User: My target is the transcriptional repressor NrdR from a Patescibacteria group bacterium, and my binder is a nanobody. Which surface does the nanobody cover, and with what?
Target: MNCPKCHYNNTKVYDTRTTQSGKVTRRRRQCLECKHRFTTVEEVKIFDLMVKKRNGQEVIFSEKKLEQGIRKAFNKRPVDNAKIAKLVQDVIEDVLQASKNPISSVKVGKLVLKNLEKVDKVAFICYSAMFSNFDSVDDFINLVRPKS
Starting binder: QVQLQESGGGLVQAGGSLRLSCAASGNISSIKVTGWYRQAPGKERELVASIYSGGGTDYADSVKGRFTISRDNAKNTVYLQMNSLKPEDTAVYYCAADTLALGYRQYRNDEFFDYWGQGTQVTVSS

The predicted pose of the binder on its target:
Amino acid sequence: MNCPKCHYNNTKVYDTRTTQSGKVTRRRRQCLECKHRFTTVEEVKIFDLMVKKRNGQEVIFSEKKLEQGIRKAFNKRPVDNAKIAKLVQDVIEDVLQASKNPISSVKVGKLVLKNLEKVDKVAFICYSAMFSNFDSVDDFINLVRPKS
Amino acid sequence: QVQLQESGGGLVQAGGSLRLSCAASGNISSIKVTGWYRQAPGKERELVASIYSGGGTDYADSVKGRFTISRDNAKNTVYLQMNSLKPEDTAVYYCAADTLALGYRQYRNDEFFDYWGQGTQVTVSS
Repeated sequence: MNCPKCHYNNTKVYDTRTTQSGKVTRRRRQCLECKHRFTTVEEVKIFDLMVKKRNGQEVIFSEKKLEQGIRKAFNKRPVDNAKIAKLVQDVIEDVLQASKNPISSVKVGKLVLKNLEKVDKVAFICYSAMFSNFDSVDDFINLVRPKS
Repeated sequence: QVQLQESGGGLVQAGGSLRLSCAASGNISSIKVTGWYRQAPGKERELVASIYSGGGTDYADSVKGRFTISRDNAKNTVYLQMNSLKPEDTAVYYCAADTLALGYRQYRNDEFFDYWGQGTQVTVSS
């Protein structure tokens, strides 16, 4: 790892911490030449994954946008951040296992819905309403009270 | 996880009737909606009819009054009764199922069904 200050090609690691359920590793490093200290972050990246929106546009898959959408489904109700983080990671695993590039936004939304149904029925209903662009009361009634 | 097998397709004269069957196996208790789609040569696949586990149904306008979707819970089978058949009804008919109970409009888009059968040919001669 090159030093970001002096570009010397040898640095040492003096502290390592793993966060976010083992998905992010933070390493504190020191340059062996100029003694500059800096932090590096190691995480798995979802390179080159595209989402095909309903209008045909392709956008880069964004974990942050996924998390924001999931959080909106809870509508400021109290929910544990660890529960949200696990839910986001479970959806990402399902997206990667789908092995499609581009993956349709419909498929991503369904994977979110399948995970929400197991965790929180109210969030599931809220996300379904946002996802489905409901046009009538009948659409909502069918979601809340399916004929099971 | 869920397997679907269609049967009952074939050749029939215009004005005739057929009954298609879609037998489900595997994790059948998870199924919340079952639908029939059809695809004619050179055309996009379209919803024909759908039925929710609770009994709610939806039909394409082109088949209303001629086709009836029904379910036999004891046999884990969904039926499509097709009456007054027309040459325009000639297509491959597919059974599809999903484990979420979304709105009727969503299930007119075939991307919302996760499980699909192999299809059965229906040919209506003039």

Model: It covers a patch built mostly from the target's later helices, with greasy spots (Val106, Leu113, Phe124, Phe131) set among charges: Lys110 and Lys114 on one side, Asp135, Asp138 and Asp139 on another. Nearby loops add Arg54, Lys147 and Ser148. The binder's CDR3 does most of the work. Its Asp98 and Asp114 pair with the lysines, Arg105 pairs with Asp135, and Leu100 and Phe112 fill the greasy spots. Numbers simply count along each chain. The binding labels here come from scoring interfaces in predicted structures; nothing is measured.

User: Step one swaps Ser53→Phe and Gly54→Leu in CDR2, and Tyr104→Leu and Asp114→Gly in CDR3. Would this variant outcompete the incumbent, the starting design?

Model: No, it would plausibly lose. The model settles on no clear pose, so the new contacts can't be read. In the incumbent, Asp114 forms salt bridges with the target's Lys107, Lys110 and Lys114, and Tyr104 rests on Asn142. Glycine has no charge to offer those lysines, which may contribute, but four swaps came together and none can be singled out.

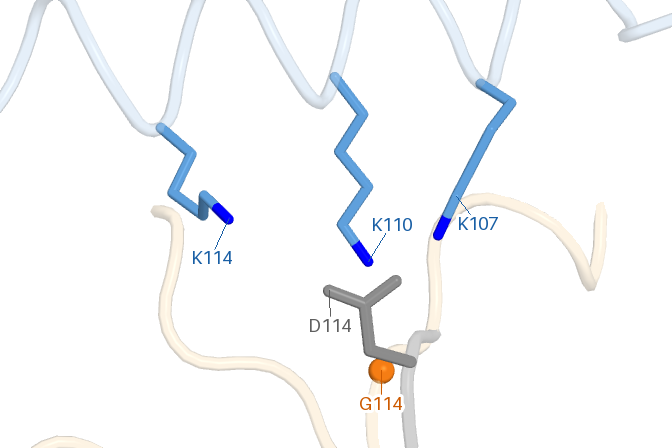
Asp114→Gly beside target residues Lys107, Lys110 and Lys114, with the old side chain gray, the new one orange and the target blue. Throughout, dashed lines are the polar contacts of just the one model drawn; a bond that most other predictions lack is treated as absent in the text.

User: Next, from the same incumbent: Ser53→His, Gly54→Thr, Asp98→Asn and Leu100→Glu. Worth it?

Model: Probably not; binding is predicted to fall sharply. Again no reliable pose emerges. Asp98 had a salt bridge with the target's Lys110, while Leu100 nestled against Leu113, Lys114 and Phe124. Asparagine is neutral, so that charge pairing would likely go. The share owed to each swap stays unknown.

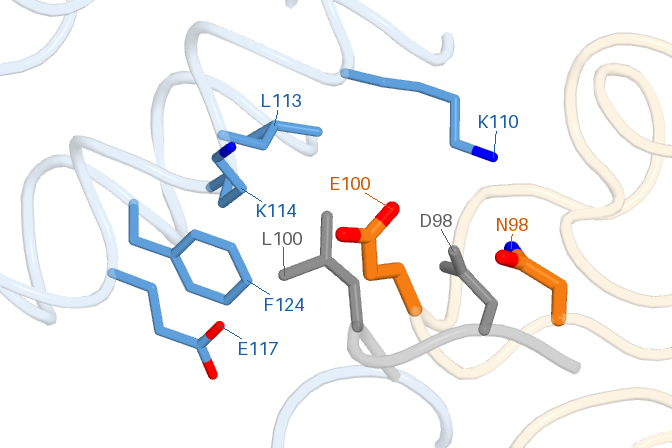
Leu100→Glu and Asp98→Asn near target residues Lys110, Leu113, Lys114, Glu117 and Phe124.

User: Now Gly54→Asn, Arg105→Tyr, Glu111→Asp and Phe113→Met, still on the starting design. Does the variant gain or lose affinity?

Model: It is predicted to lose affinity. Arg105 had a salt bridge with the target's Asp135, Glu111 leaned on Val106, and Gly54 and Phe113 made only slight contact. The new arrangement is too uncertain to interpret. Tyrosine carries no positive charge for Asp135, one possible reason among four swaps.

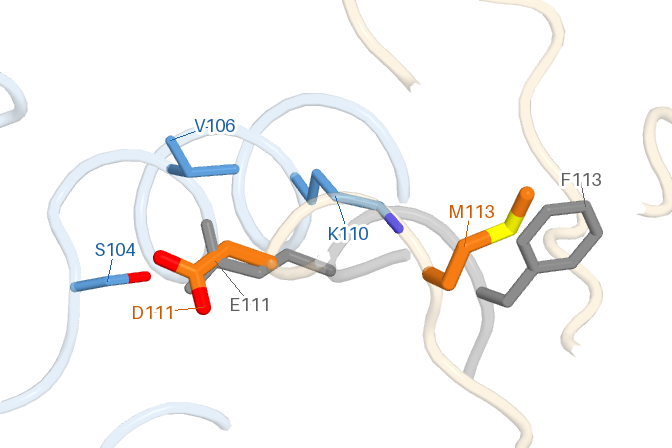
Glu111→Asp and Phe113→Met near target residues Ser104, Val106 and Lys110.

User: Step four swaps Lys32→Arg in CDR1, plus Gly103→Ser, Tyr104→Arg and Asn109→Asp in CDR3. Would it outcompete the starting design?

Model: Yes, plausibly it would, so all four swaps carry forward into a new incumbent. The binder shifts in its predicted pose. Arg104 gives up Tyr104's contact with Asn142 but forms salt bridges with the target's Asp138 and Asp139 and a hydrogen bond to Ser136. Asp109 pairs with Arg54, Ser103 touches Phe134 and Asp139, and Arg32 reaches the backbone of Arg145. Added charge pairing probably helps, though the swaps aren't separated.

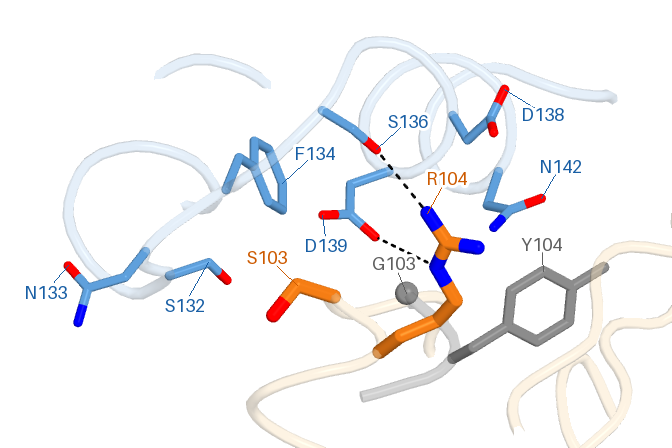
Tyr104→Arg and Gly103→Ser near target residues Ser132, Asn133, Phe134, Ser136, Asp138, Asp139 and Asn142.

User: On that new incumbent, consider Tyr52→Phe in CDR2 with Asp98→Ala and Thr99→Ala in CDR3. Worth it?

Model: Probably not; a large drop in binding is predicted. Tyr52 rests against the target's Asn142, Asp98 pairs with Lys110, and Thr99 only grazes Lys114. The variant's pose isn't dependable. Alanine can't replace the charge at 98, a plausible contributor, but the trio hides each swap's share.

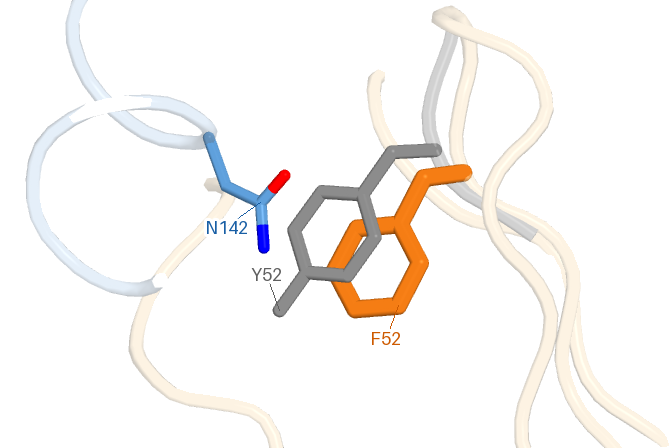
Tyr52→Phe beside target residue Asn142.

User: And Tyr52→Asp, Arg105→Tyr and Glu111→Asp together: gain or loss?

Model: A loss of affinity is predicted, and a large one. In the incumbent, Tyr52 covers Asn142, Arg105 pairs with Asp135, and Glu111 hydrogen-bonds to Ser104 while touching Val106. No trustworthy pose shows what replaces these. Losing the positive charge facing Asp135 may matter, but the blame can't be divided.

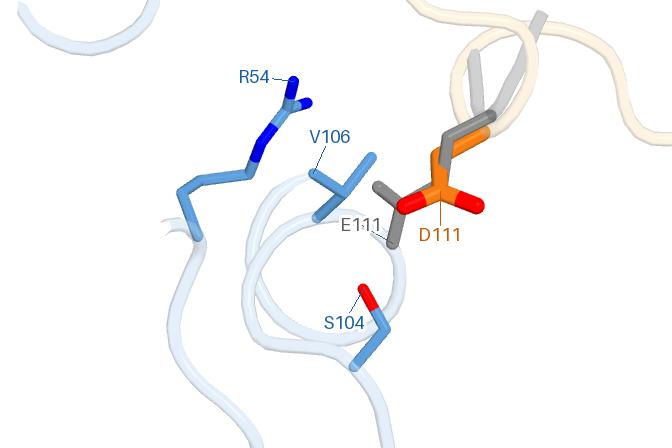
Glu111→Asp near target residues Arg54, Ser104 and Val106, with the variant laid onto the earlier design's pose.

User: Step seven is a single swap, Phe113→Met in CDR3. Would it outcompete the incumbent?

Model: Plausibly not; the two are predicted to be about even, and the incumbent stays. Phe113 only brushes the target's Lys110, and so does methionine. With so little contact at stake, this position probably tolerates either nonpolar side chain.

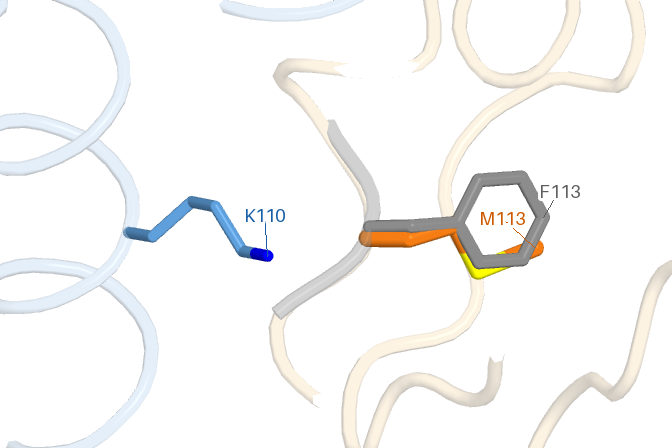
Phe113→Met beside target residue Lys110.

User: What about Arg32→Tyr, Leu102→Val and Arg105→Gln? Worth it?

Model: Probably not; binding is predicted to fall. Tyr32 loses the hydrogen bond to Arg145's backbone and most of the contact with Lys147. Gln105 loses the salt bridge with Asp135. Val102 does find Phe124 and Leu143, and neighboring residues pick up contacts too, yet these don't make up the difference. Neutral glutamine can't match arginine's charge, which may be part of it.

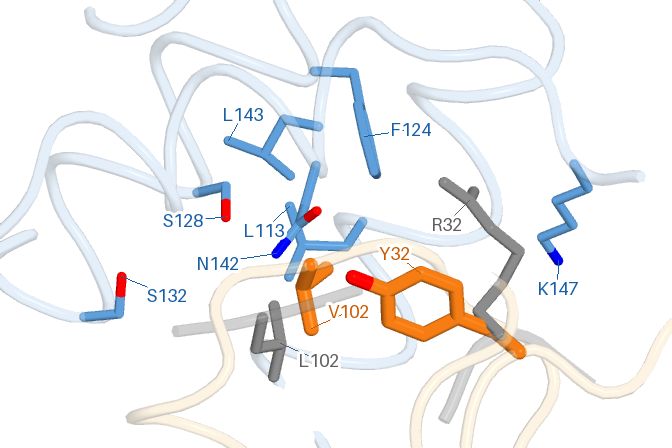
Leu102→Val and Arg32→Tyr near target residues Leu113, Phe124, Ser128, Ser132, Asn142, Leu143 and Lys147.

User: Now Ser29→Asp in CDR1, Gly56→Leu in CDR2, and Asp98→Ser and Leu100→Phe in CDR3. Does affinity go up or down?

Model: Far down, by prediction. Asp98 pairs with Lys110, and Leu100 sits among Lys110, Leu113, Lys114 and Phe124; Ser29 and Gly56 contribute little. The variant's placement is unclear. Serine lacks the charge that holds Lys110, a likely but unproven factor in a group of four.

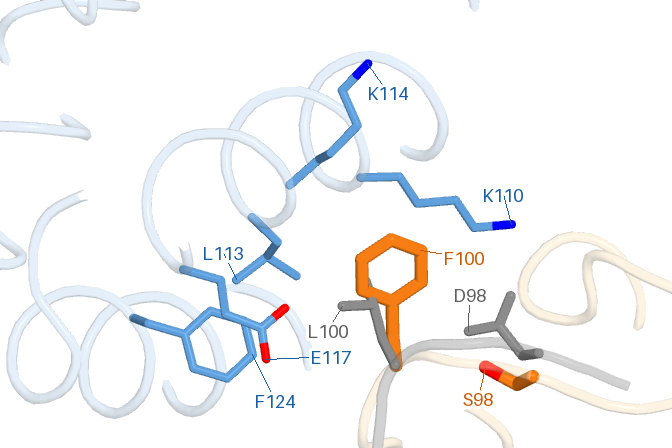
Leu100→Phe and Asp98→Ser near target residues Lys110, Leu113, Lys114, Glu117 and Phe124.

User: Would Arg32→Tyr, Tyr52→Ser and Phe112→Arg together outcompete the incumbent?

Model: No, plausibly it would lose by a wide margin. Phe112 rests on the target's Val106 and Phe131, while Arg32 and Tyr52 hold Lys147 and Asn142. The model offers no firm pose for the replacements. A charged arginine suits that greasy spot poorly, which may explain some of the fall, though all three positions changed at once.

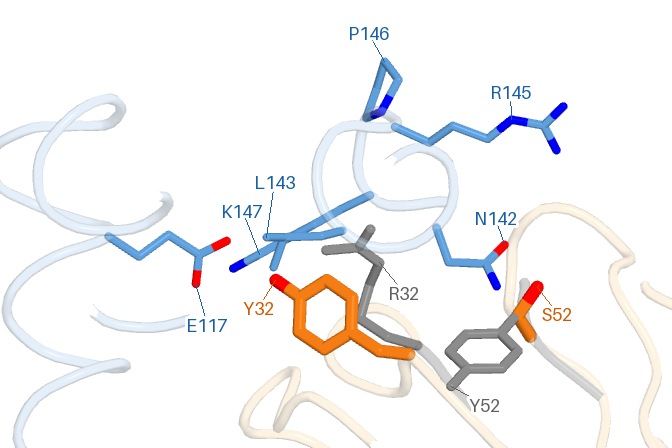
Arg32→Tyr and Tyr52→Ser near target residues Glu117, Asn142, Leu143, Arg145, Pro146 and Lys147, with the variant laid onto the earlier design's pose.

User: Consider Gly56→Ser and Asp58→Asn in CDR2 with Arg105→Lys in CDR3. Worth it?

Model: Probably, yes. A gain in binding is predicted, and these three swaps join the incumbent. Ser56 gains a hydrogen bond to Asn142, and Lys105 keeps the salt bridge with Asp135, as its positive charge would allow. Residue 58 has no steady target contact before or after. Ser53 now touches Lys147 and Ala101 touches Leu143, while Gln106 loses a hydrogen bond to Ser132. Which swap matters most is open.

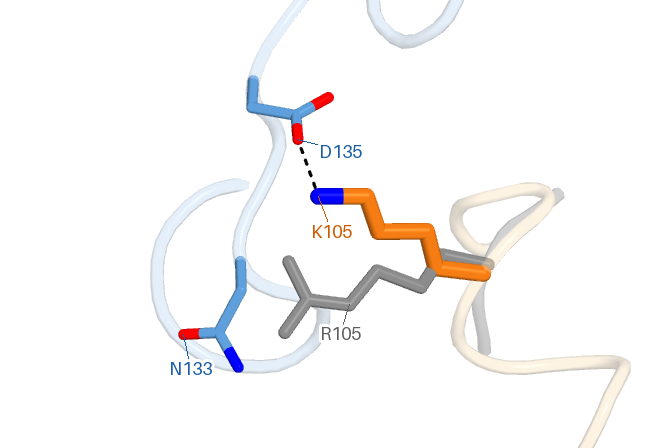
Arg105→Lys beside target residues Asn133 and Asp135.

User: Step twelve is Ser53→Arg alone. Gain or loss?

Model: It is predicted to lose affinity, and here the swap stands alone. Ser53 touches Lys147 and its backbone hydrogen-bonds with Ser148. Arg53 keeps only the Lys147 contact, and hydrogen bonds from Ser29 and Ser56 vanish as well. Placing a positive side chain beside a lysine is probably unfavorable.

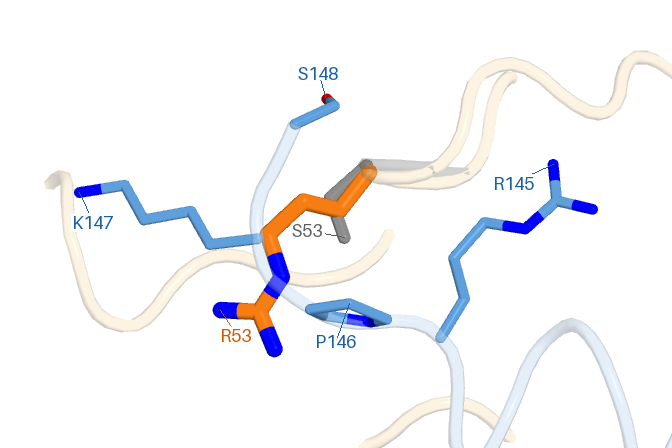
Ser53→Arg near target residues Arg145, Pro146, Lys147 and Ser148.

User: Would Ser53→Leu, Ala101→Gln, Phe112→Trp and Phe113→Asp outcompete the incumbent?

Model: No, it would plausibly lose badly. The predicted binder moves to a different part of the target, where Trp112 lies against residues such as Arg26 and Arg28 and Asp113 pairs with Arg17. Phe112's old contacts with Arg54, Val106 and Phe131 are gone. Because the whole pose changes, the contacts can't say which swap is responsible.

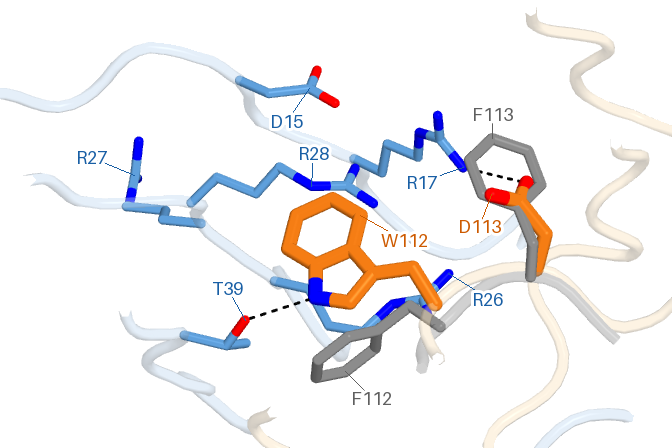
Phe112→Trp and Phe113→Asp near target residues Asp15, Arg17, Arg26, Arg27, Arg28 and Thr39, with the old binder laid onto the new pose.

User: Next, Gln106→Ala in CDR3, by itself. Worth it?

Model: Probably, yes. Better binding is predicted, and Ala106 enters the incumbent. The contacts don't readily explain it: glutamine's hydrogen bond to Phe131's backbone disappears, while contact with Ser132 remains. Arg104's backbone does gain a hydrogen bond to Asp139, which may compensate.

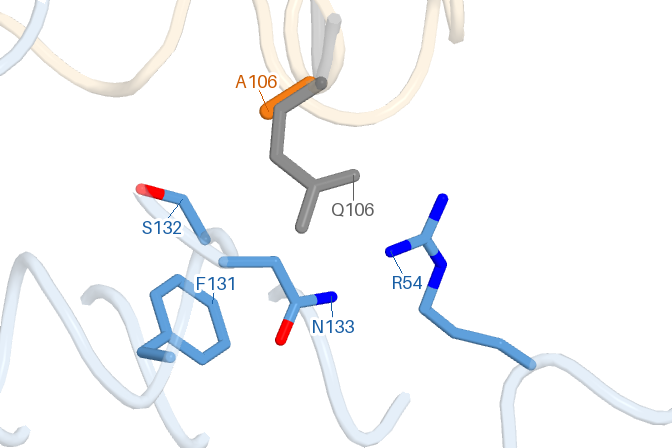
Gln106→Ala near target residues Arg54, Phe131, Ser132 and Asn133.

User: Now Arg104→Tyr, Tyr107→Phe and Glu111→Asp. Does affinity rise or fall?

Model: It is predicted to fall steeply. Tyr104 loses the salt bridges with Asp138 and Asp139 and the hydrogen bond to Ser136, leaving a faint touch on Asp139. Asp111 keeps Glu111's contacts with Ser104 and Val106, and residue 107 has no steady contact either way. The lost positive charge at 104 is therefore the likeliest reason, though not an isolated one.

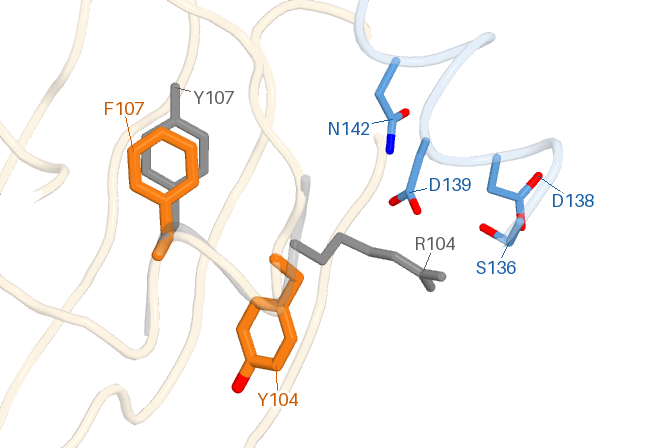
Arg104→Tyr and Tyr107→Phe near target residues Ser136, Asp138, Asp139 and Asn142.

User: Would Ala106→Leu, alone, outcompete the incumbent?

Model: No, plausibly it would lose by a lot. Leu106 still touches Ser132, but neighbors suffer: Leu102 leaves Ser132, Ser103 leaves Asp139, and Arg104's backbone loses its hydrogen bond to Asp139. The bulkier side chain probably disturbs the loop around it.

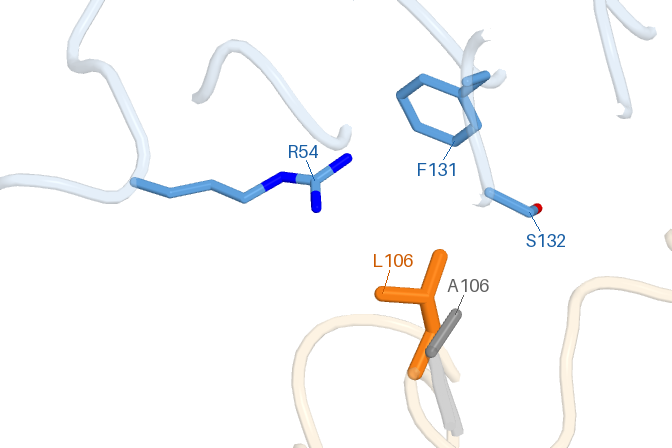
Ala106→Leu near target residues Arg54, Phe131 and Ser132.

User: And Ser30→Asp, Arg32→Ser, Gly54→Tyr and Ser103→Trp. Worth it?

Model: Probably not; binding is predicted to drop heavily. In this incumbent Arg32 pairs with the target's Glu117, a bond serine can't make. Trp103 touches more residues, including Leu113 and Ser128, but loses Ser103's hydrogen bonds to Ser132. Tyr54 reaches Asn142 and Arg145, while Ser53 and Tyr52 lose contacts. The extra contact area evidently doesn't compensate, and no one swap takes the blame.

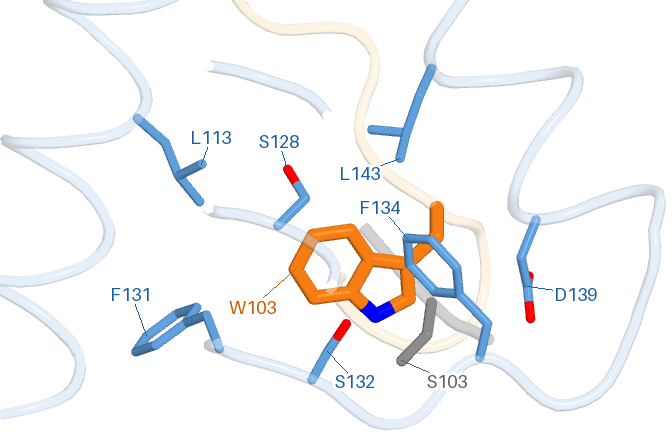
Ser103→Trp near target residues Leu113, Ser128, Phe131, Ser132, Phe134, Asp139 and Leu143.

User: Which design stands as the best, then?

Model: The one carrying Lys32→Arg, Gly56→Ser, Asp58→Asn, Gly103→Ser, Tyr104→Arg, Arg105→Lys, Gln106→Ala and Asn109→Asp. It is predicted to bind far better than the start.
Final binder: QVQLQESGGGLVQAGGSLRLSCAASGNISSIRVTGWYRQAPGKERELVASIYSGGSTNYADSVKGRFTISRDNAKNTVYLQMNSLKPEDTAVYYCAADTLALSRKAYRDDEFFDYWGQGTQVTVSS

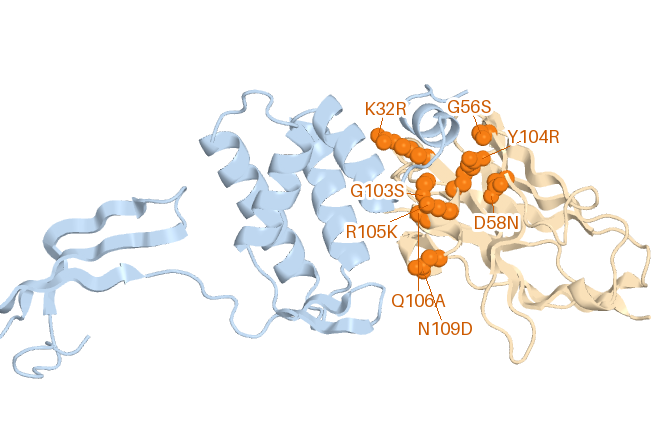
The whole final complex, target pale blue and binder pale orange, with the side chains that differ from the start as orange spheres.

User: What does this target want from a binder?

Model: The predictions favor matching its charges. Keep acids at 98 and 114 for the lysines, and at 109 for Arg54. Keep positive side chains at 104 and 105 for the aspartates, and arginine at 32. Every variant that neutralized 98, 104 or 105 is predicted to fall, always alongside other swaps.

Between the charges, keep Leu100 and Phe112 on the greasy spots and Tyr52 against Asn142; their replacements appear only in losing groups. At 106, small is favored: alanine beats both glutamine and leucine in single swaps. Keep serine at 53, where arginine alone costs binding, and probably glycine at 54 and serine at 103. Position 113 accepts phenylalanine or methionine, while Glu111→Asp remains unresolved.

Avoid bulk at 106, positive charge at 53, and trading a salt bridge for mere contact area.